# Designing an antibody Fv against a protein encoded in hypervariable junctions of pilus gene clusters

The bacterial target: MKDVMIYKEYIGSVHYNTEDEIFYGKIEGINDSISYEGSSVSELKSAFEEAVEDYLELCNLNGKEPEKMYKGSFNVRITPELHKQAAQRALIAGKSLNQYVEEAIEKYSAKEQK

The starting Fv, numbered sequentially along each chain: VH: EVQLQQSGAELVRPGALVKLSCKASGFKFRYARIHWVKQRPEQGLELIGWIFPAFGEIIYDPKFQDKASITADTSSNTAYLQLSSLTSEDTAVYYCARQKRPSLVYWGQGTTLTVSS VL: DIKMTQSPSSMSASLGESVTITCKASRDIDGRLSWYQQKPWKSPKTLIYYSLRLKDGVPSRFSGSGSGQDYSLTISSLESDDTATYYCLQSFGNLFTFGSGTKLELK

Here is the predicted structure of the unmutated complex.
């Protein structure tokens, strides 16, 4: 199980480096490269939340809606075998490949909630 | 105080290989993105690529993928730029720069590389 | 790859005047633009980030504006120390791109 932080619907990764004794991470799912670090859990959480607030303020100042890059389209690279399986099963089920993949993602995501 | 101390000027022959260094102090080197930037004489700035040691990420501008190799040594807080198969087009000043959300804020002093036959 | 079209390539202006340098991105970069000043034989110095945020220690006569694809740097009340080359940098996504630069000389 991966540890993540969530703040205002943004997901932040959590890692620990034993040599430096530092927690660190980055905001996932946005085009911006935004990282944070802290010497304690409390510091890490504060750094993450501040990074999100900075991002939101930037978006506001420039009239941009946060998370615009989540338009429902993205590129993936999968094995040829998986590609074949998805295409064939979508065809048999009378679904587009896009519809099949969307349902697969939804189903897998529902499993993670359990 | 944040500092990026770059290695000294290099005079090399065409076809050679050179490794430039950028020693960091005053910040947590592993947790920062370090960029390499090229500036040919009387020309503008070009990004070569960057390294983010904490995540093991290295990204190159496609124009430099076959020319440049970026590495880092976190025990010495030093980033490296290796340039291969040198030609006169590689004669330039090379900068390292630290990214601090969202831009390149701290710059090294630059290393002059001269490729001369 | 995001192209930055910077103009003009060079300009001359008098002390005390106001000048404006522009950068146009090949796509919407949502304010992820910085401005740099570079003097001969020196490394670049950050003036403005997030298109409009003045870096600490930079005189307020420097200002940035713009959004979407179109951005400007304005230098008011020009001083002799402002003779330099100015660059924009887009920081949208993983690869940053510089503008071609603007050489500013004072008459």

All structures and binding outcomes here are predictions, with no experimental measurements behind them.

## VH F55V and VL R32V

With VH F55V and VL R32V, binding should weaken sharply. In the starting design, our first incumbent, VH F55 rests against target H15, Y24, G25 and K26, while VL R32 forms a salt bridge with target D32 and touches L58. Valine is short and uncharged, so either substitution could be costly. The mutant cannot be placed confidently on the target.

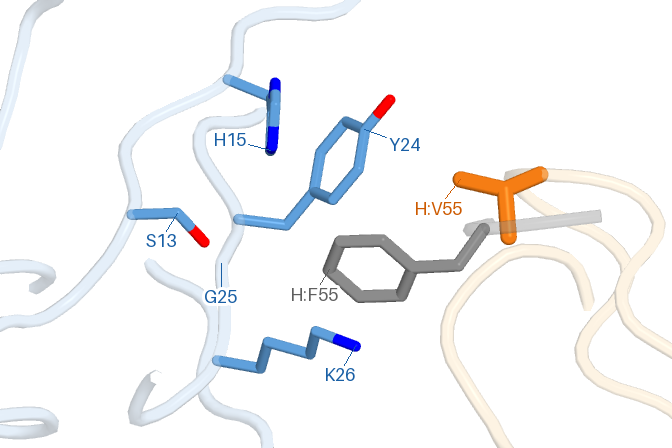
VH F55V near target H15, Y24, G25 and K26, with the old side chain gray, the new one orange and target residues blue. These views use one predicted model apiece and draw its polar contacts as dashes; the text follows the consensus of the predictions, so the two can differ.

## VH F55Q and VL F92Y

The short version for VH F55Q with VL F92Y: likely much worse binding. Glutamine puts a polar amide where a ring covers target Y24 and G25, whereas VL F92 only grazes target N31. The first change looks more disruptive, but the pair is tested together and yields no reliable pose.

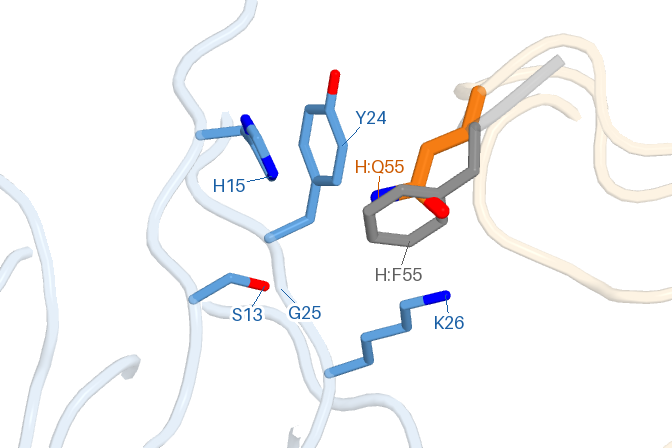
VH F55Q beside target H15, Y24, G25 and K26.

## VH R30N and VL G93T

VH R30N with VL G93T is predicted to be unfavorable. VH R30 lies against target N17 and pairs with the acidic E19 and D20, and asparagine has neither its reach nor its charge. VL G93 has no steady contact, though replacing glycine can restrict a loop. The mutant's placement is uncertain, and either substitution could be responsible.

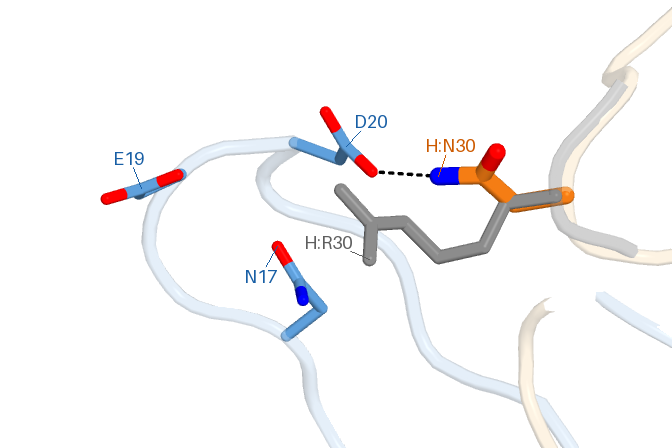
VH R30N with target N17, E19 and D20.

## VH Y31W

VH Y31W leaves the Fv a much weaker predicted binder. The tyrosine hydrogen-bonds to target D20 and nestles against I22 and Y24. Tryptophan is bulkier and lacks the hydroxyl, so it probably suits this site poorly, although no dependable pose emerges to show how.

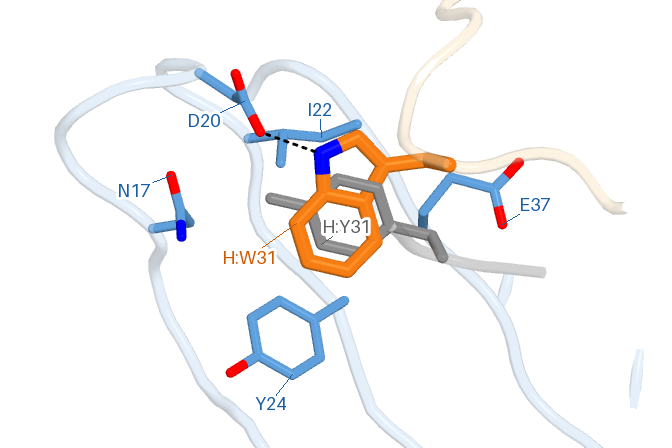
VH Y31W among target N17, D20, I22, Y24 and E37.

## VH A54R and VH F55I

As a variant of the incumbent, VH A54R with VH F55I is expected to bind far more weakly. Both original residues, in CDR-H2, touch target Y24. Arginine may crowd the space alanine occupies, and branched isoleucine may fit the neighboring strand poorly. With the binding geometry unresolved, both ideas remain guesses.

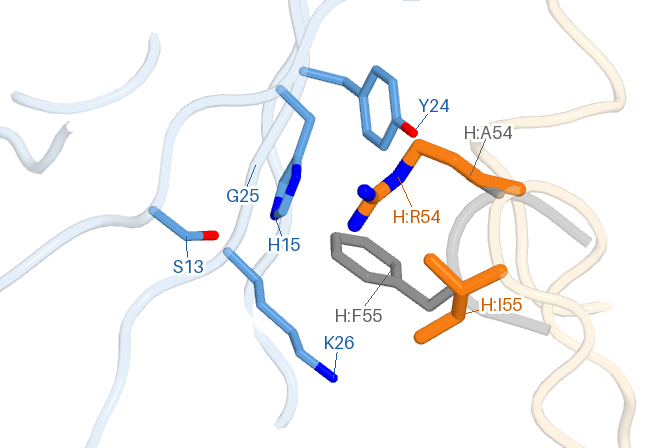
VH A54R and F55I, laid onto the earlier design's pose, near target H15, Y24, G25 and K26.

## VH F55M and VH P102F

When VH F55M and VH P102F are applied, binding should strengthen greatly. Methionine keeps contact with target Y24, G25 and K26, though not H15. Where VH P102 has no steady partner, phenylalanine reaches target D32, I34 and L58. VH R33 and VH R101 also gain hydrogen bonds to target S35.

Covering nonpolar I34 and L58 is a plausible source of the gain, but neither substitution is tested alone. Both enter the incumbent.

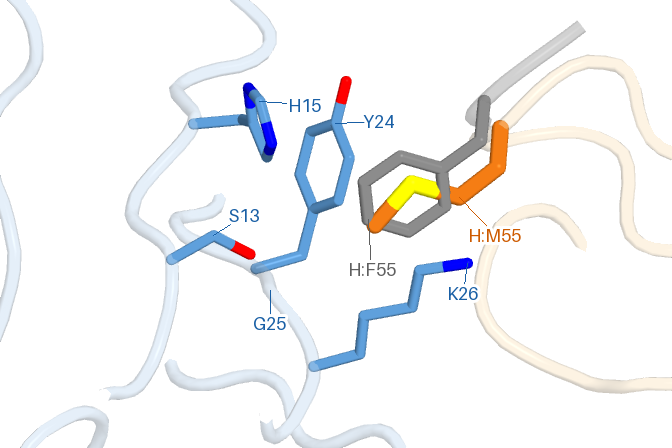
VH F55M alongside target H15, Y24, G25 and K26.

## VL R53A and VL G93T

In short, VL R53A with VL G93T likely binds much worse. VL R53 makes a salt bridge with target E57 and leans on L61, and alanine can offer neither the charge nor the length. VL G93 brushes target N31 and D32, where threonine might be cramped. No trustworthy pose separates these possibilities.

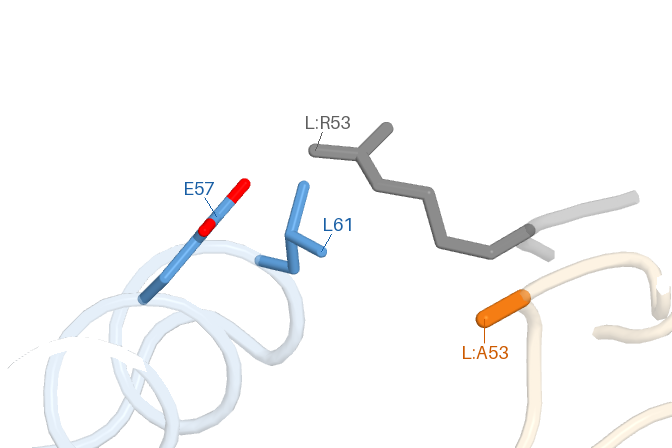
VL R53A with target E57 and L61.

## VH K28R and VL F92Y

The prediction for VH K28R with VL F92Y is favorable. VH K28 touches only target I22. Arginine retains that contact and adds salt bridges to target E37 and E43, probably helped by its broad charged tip. VL Y92 skims target N31 just as phenylalanine does. The contacts point toward the arginine without isolating its effect, and both substitutions are carried forward.

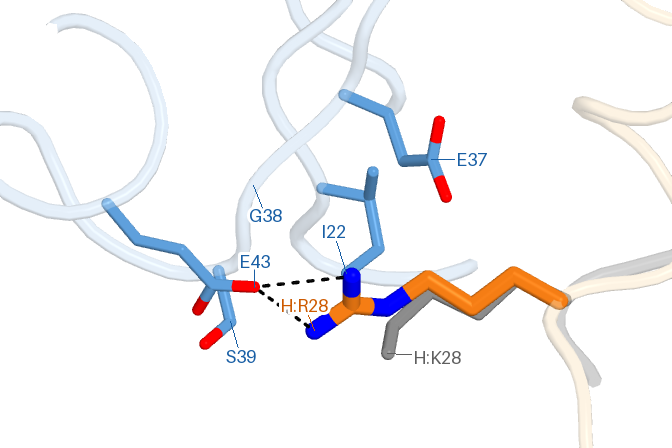
VH K28R near target I22, E37 and E43.

## VL R53Y

VL R53Y makes the Fv a weaker binder in the model. Tyrosine still touches target L61, but the salt bridge to target E57 becomes a hydrogen bond. Elsewhere, VL D28 pairs with target K64, and VL N94 gains a hydrogen bond to target S33 as VH R33 loses one. These additions apparently cannot replace a positive charge beside E57.

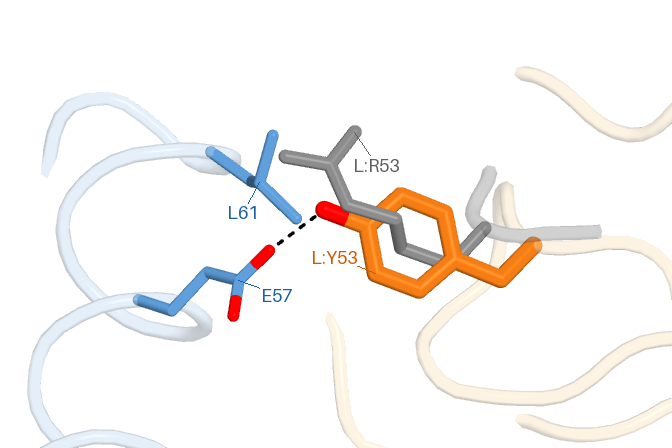
VL R53Y next to target E57 and L61.

## VH M55L and VH R101E

Compared with the incumbent, VH M55L with VH R101E is a far weaker predicted binder. Leucine stays on the same patch, trading target G25 for H15. VH R101 pairs with target D54, touches A51 and hydrogen-bonds to the S35 backbone, whereas glutamate holds no steady contact. Repulsion from D54 is the likelier problem, though leucine may contribute.

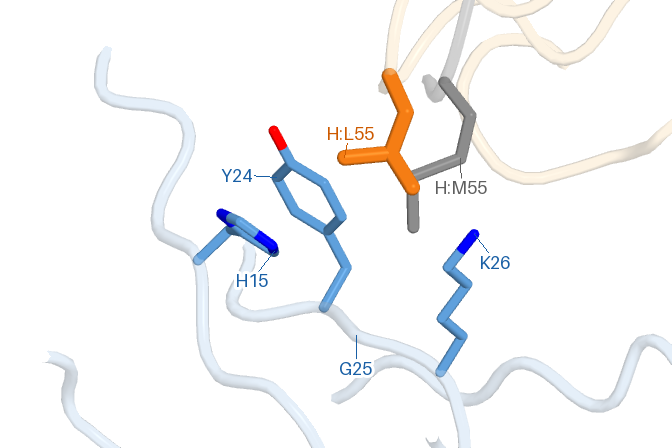
VH M55L against target H15, Y24, G25 and K26.

## VH M55H and VH F102K

With VH M55H and VH F102K, binding should fall steeply. Histidine is more polar and rigid than the methionine lying across target Y24 to K26. Lysine could in principle pair with target D32, but would bring charge to the nonpolar I34 and L58. The model settles on no convincing pose, leaving the cause open.

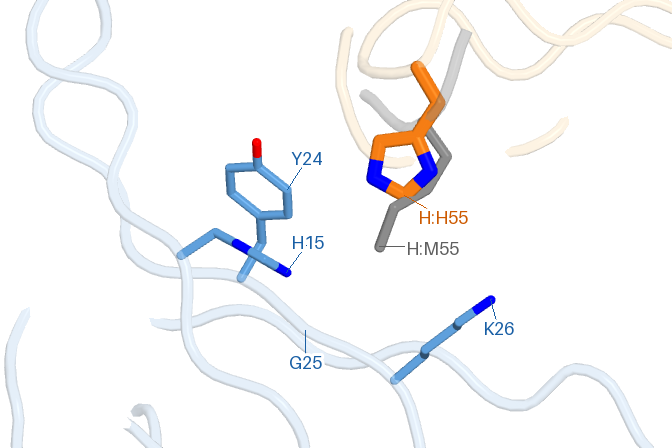
VH M55H near target H15, Y24, G25 and K26.

## VL D30G

For VL D30G, the short version is likely no change. The aspartate's salt bridge to target K64 disappears, and glycine only brushes target L58 and N62. However, VL D28 now pairs with K64, while VL R32 and VL Y92 sit more closely against target D32 and N31, respectively. A neighboring acid seems able to stand in. The incumbent keeps its aspartate.

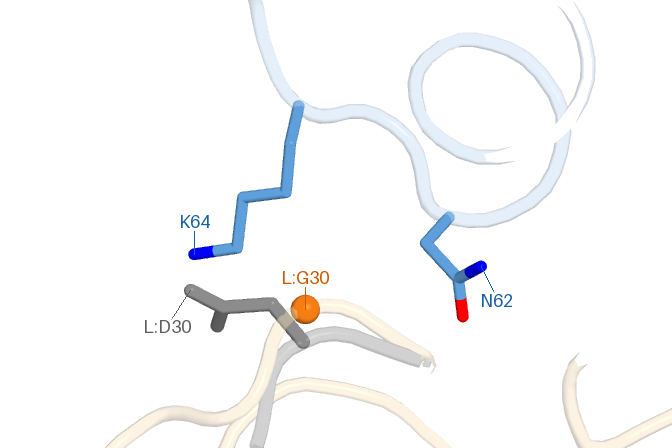
VL D30G with target N62 and K64.

## VH Y31F and VL R32K

VH Y31F with VL R32K is strongly unfavorable for predicted binding. Phenylalanine keeps contact with target I22, Y24 and E37 but loses the hydrogen bond to D20. Lysine preserves the arginine's contacts with target D32 and L58. Other losses include the salt bridge from VH E57 to target K26. The missing hydroxyl is a reasonable suspect, consistent with the tryptophan mutant, but is not isolated here.

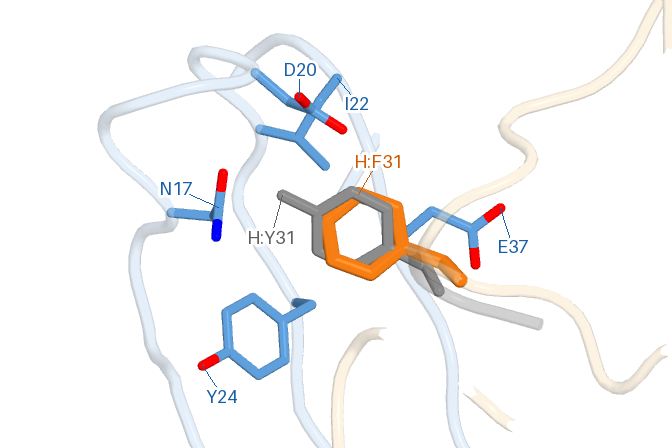
VH Y31F among target N17, D20, I22, Y24 and E37.

## VL G31H and VL L52F

VL G31H and VL L52F leave the Fv a much weaker binder by prediction. Histidine hydrogen-bonds to target N62, as the glycine backbone does, and phenylalanine touches target L61, as leucine does. These local contacts do not explain the drop. Changes elsewhere, including VL R32 leaving target L58, suggest that the interface shifts.

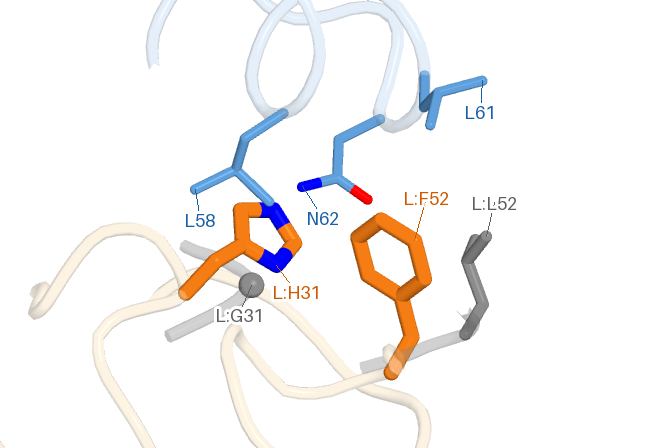
VL G31H and L52F near target L58, L61 and N62.

## VL G31F

As a variant of the incumbent, VL G31F is expected to bind more strongly. Glycine's backbone hydrogen bond to target N62 gives way to a ring lying against N62 and K64. VH F102 reaches target Y55, and VH A54 and VH Q99 gain hydrogen bonds to target Y24 and S33, respectively, although some packing with D54, L58 and L61 is lost.

The added surface probably helps. It also suggests that bulk at VL 31 alone does not explain the preceding result. This mutant becomes the incumbent.

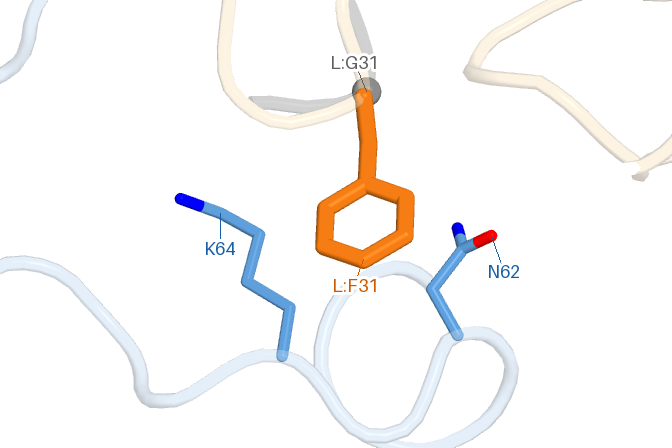
VL G31F with target N62 and K64, the old binder laid onto the new pose.

## VL S51N

When VL S51N is applied, binding should stay about the same. Serine makes only glancing contact with target N62, and asparagine forms a hydrogen bond to it. That bond may merely repay the cost of displacing water. The substitution is not kept.

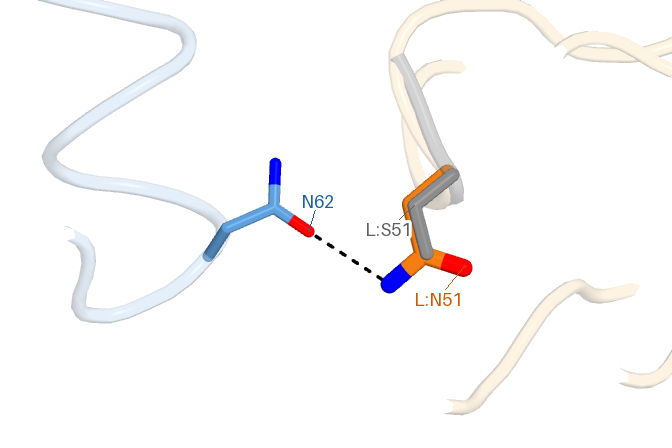
VL S51N beside target N62.

## The final design

The best design carries VH K28R, F55M and P102F with VL G31F and F92Y. It has a confidently modelled interface and is predicted to bind far better than the start.

Its sequence: VH: EVQLQQSGAELVRPGALVKLSCKASGFRFRYARIHWVKQRPEQGLELIGWIFPAMGEIIYDPKFQDKASITADTSSNTAYLQLSSLTSEDTAVYYCARQKRFSLVYWGQGTTLTVSS VL: DIKMTQSPSSMSASLGESVTITCKASRDIDFRLSWYQQKPWKSPKTLIYYSLRLKDGVPSRFSGSGSGQDYSLTISSLESDDTATYYCLQSYGNLFTFGSGTKLELK

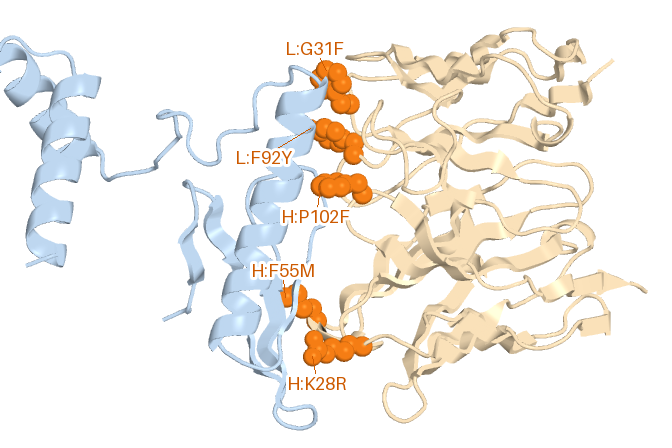
The final complex, with the target pale blue, the binder pale orange and side chains that differ from the start as orange spheres.

## What this target wants from a binder

The predictions favor arginines facing the target's acids: VH R28 at E37 and E43, VH R30 at E19 and D20, VH R101 at D54, VL R32 at D32, and VL R53 at E57. The last has the most direct support, from a single substitution.

They also favor well-fitted nonpolar surface: VH F102 over target I34, Y55 and L58, VH M55 along target Y24 to K26, and VL F31 against target N62 and K64. At VH 31, the preference is tyrosine, which combines packing with a hydrogen bond to target D20.

Avoid removing or reversing those positive charges, or replacing VH Y31 with another aromatic. Be cautious with branched or polar residues at VH 55, lysine at VH 102 and extra bulk at VH 54 or VL 52, remembering that this evidence comes from paired substitutions. VL 30 and VL 51 appear more forgiving.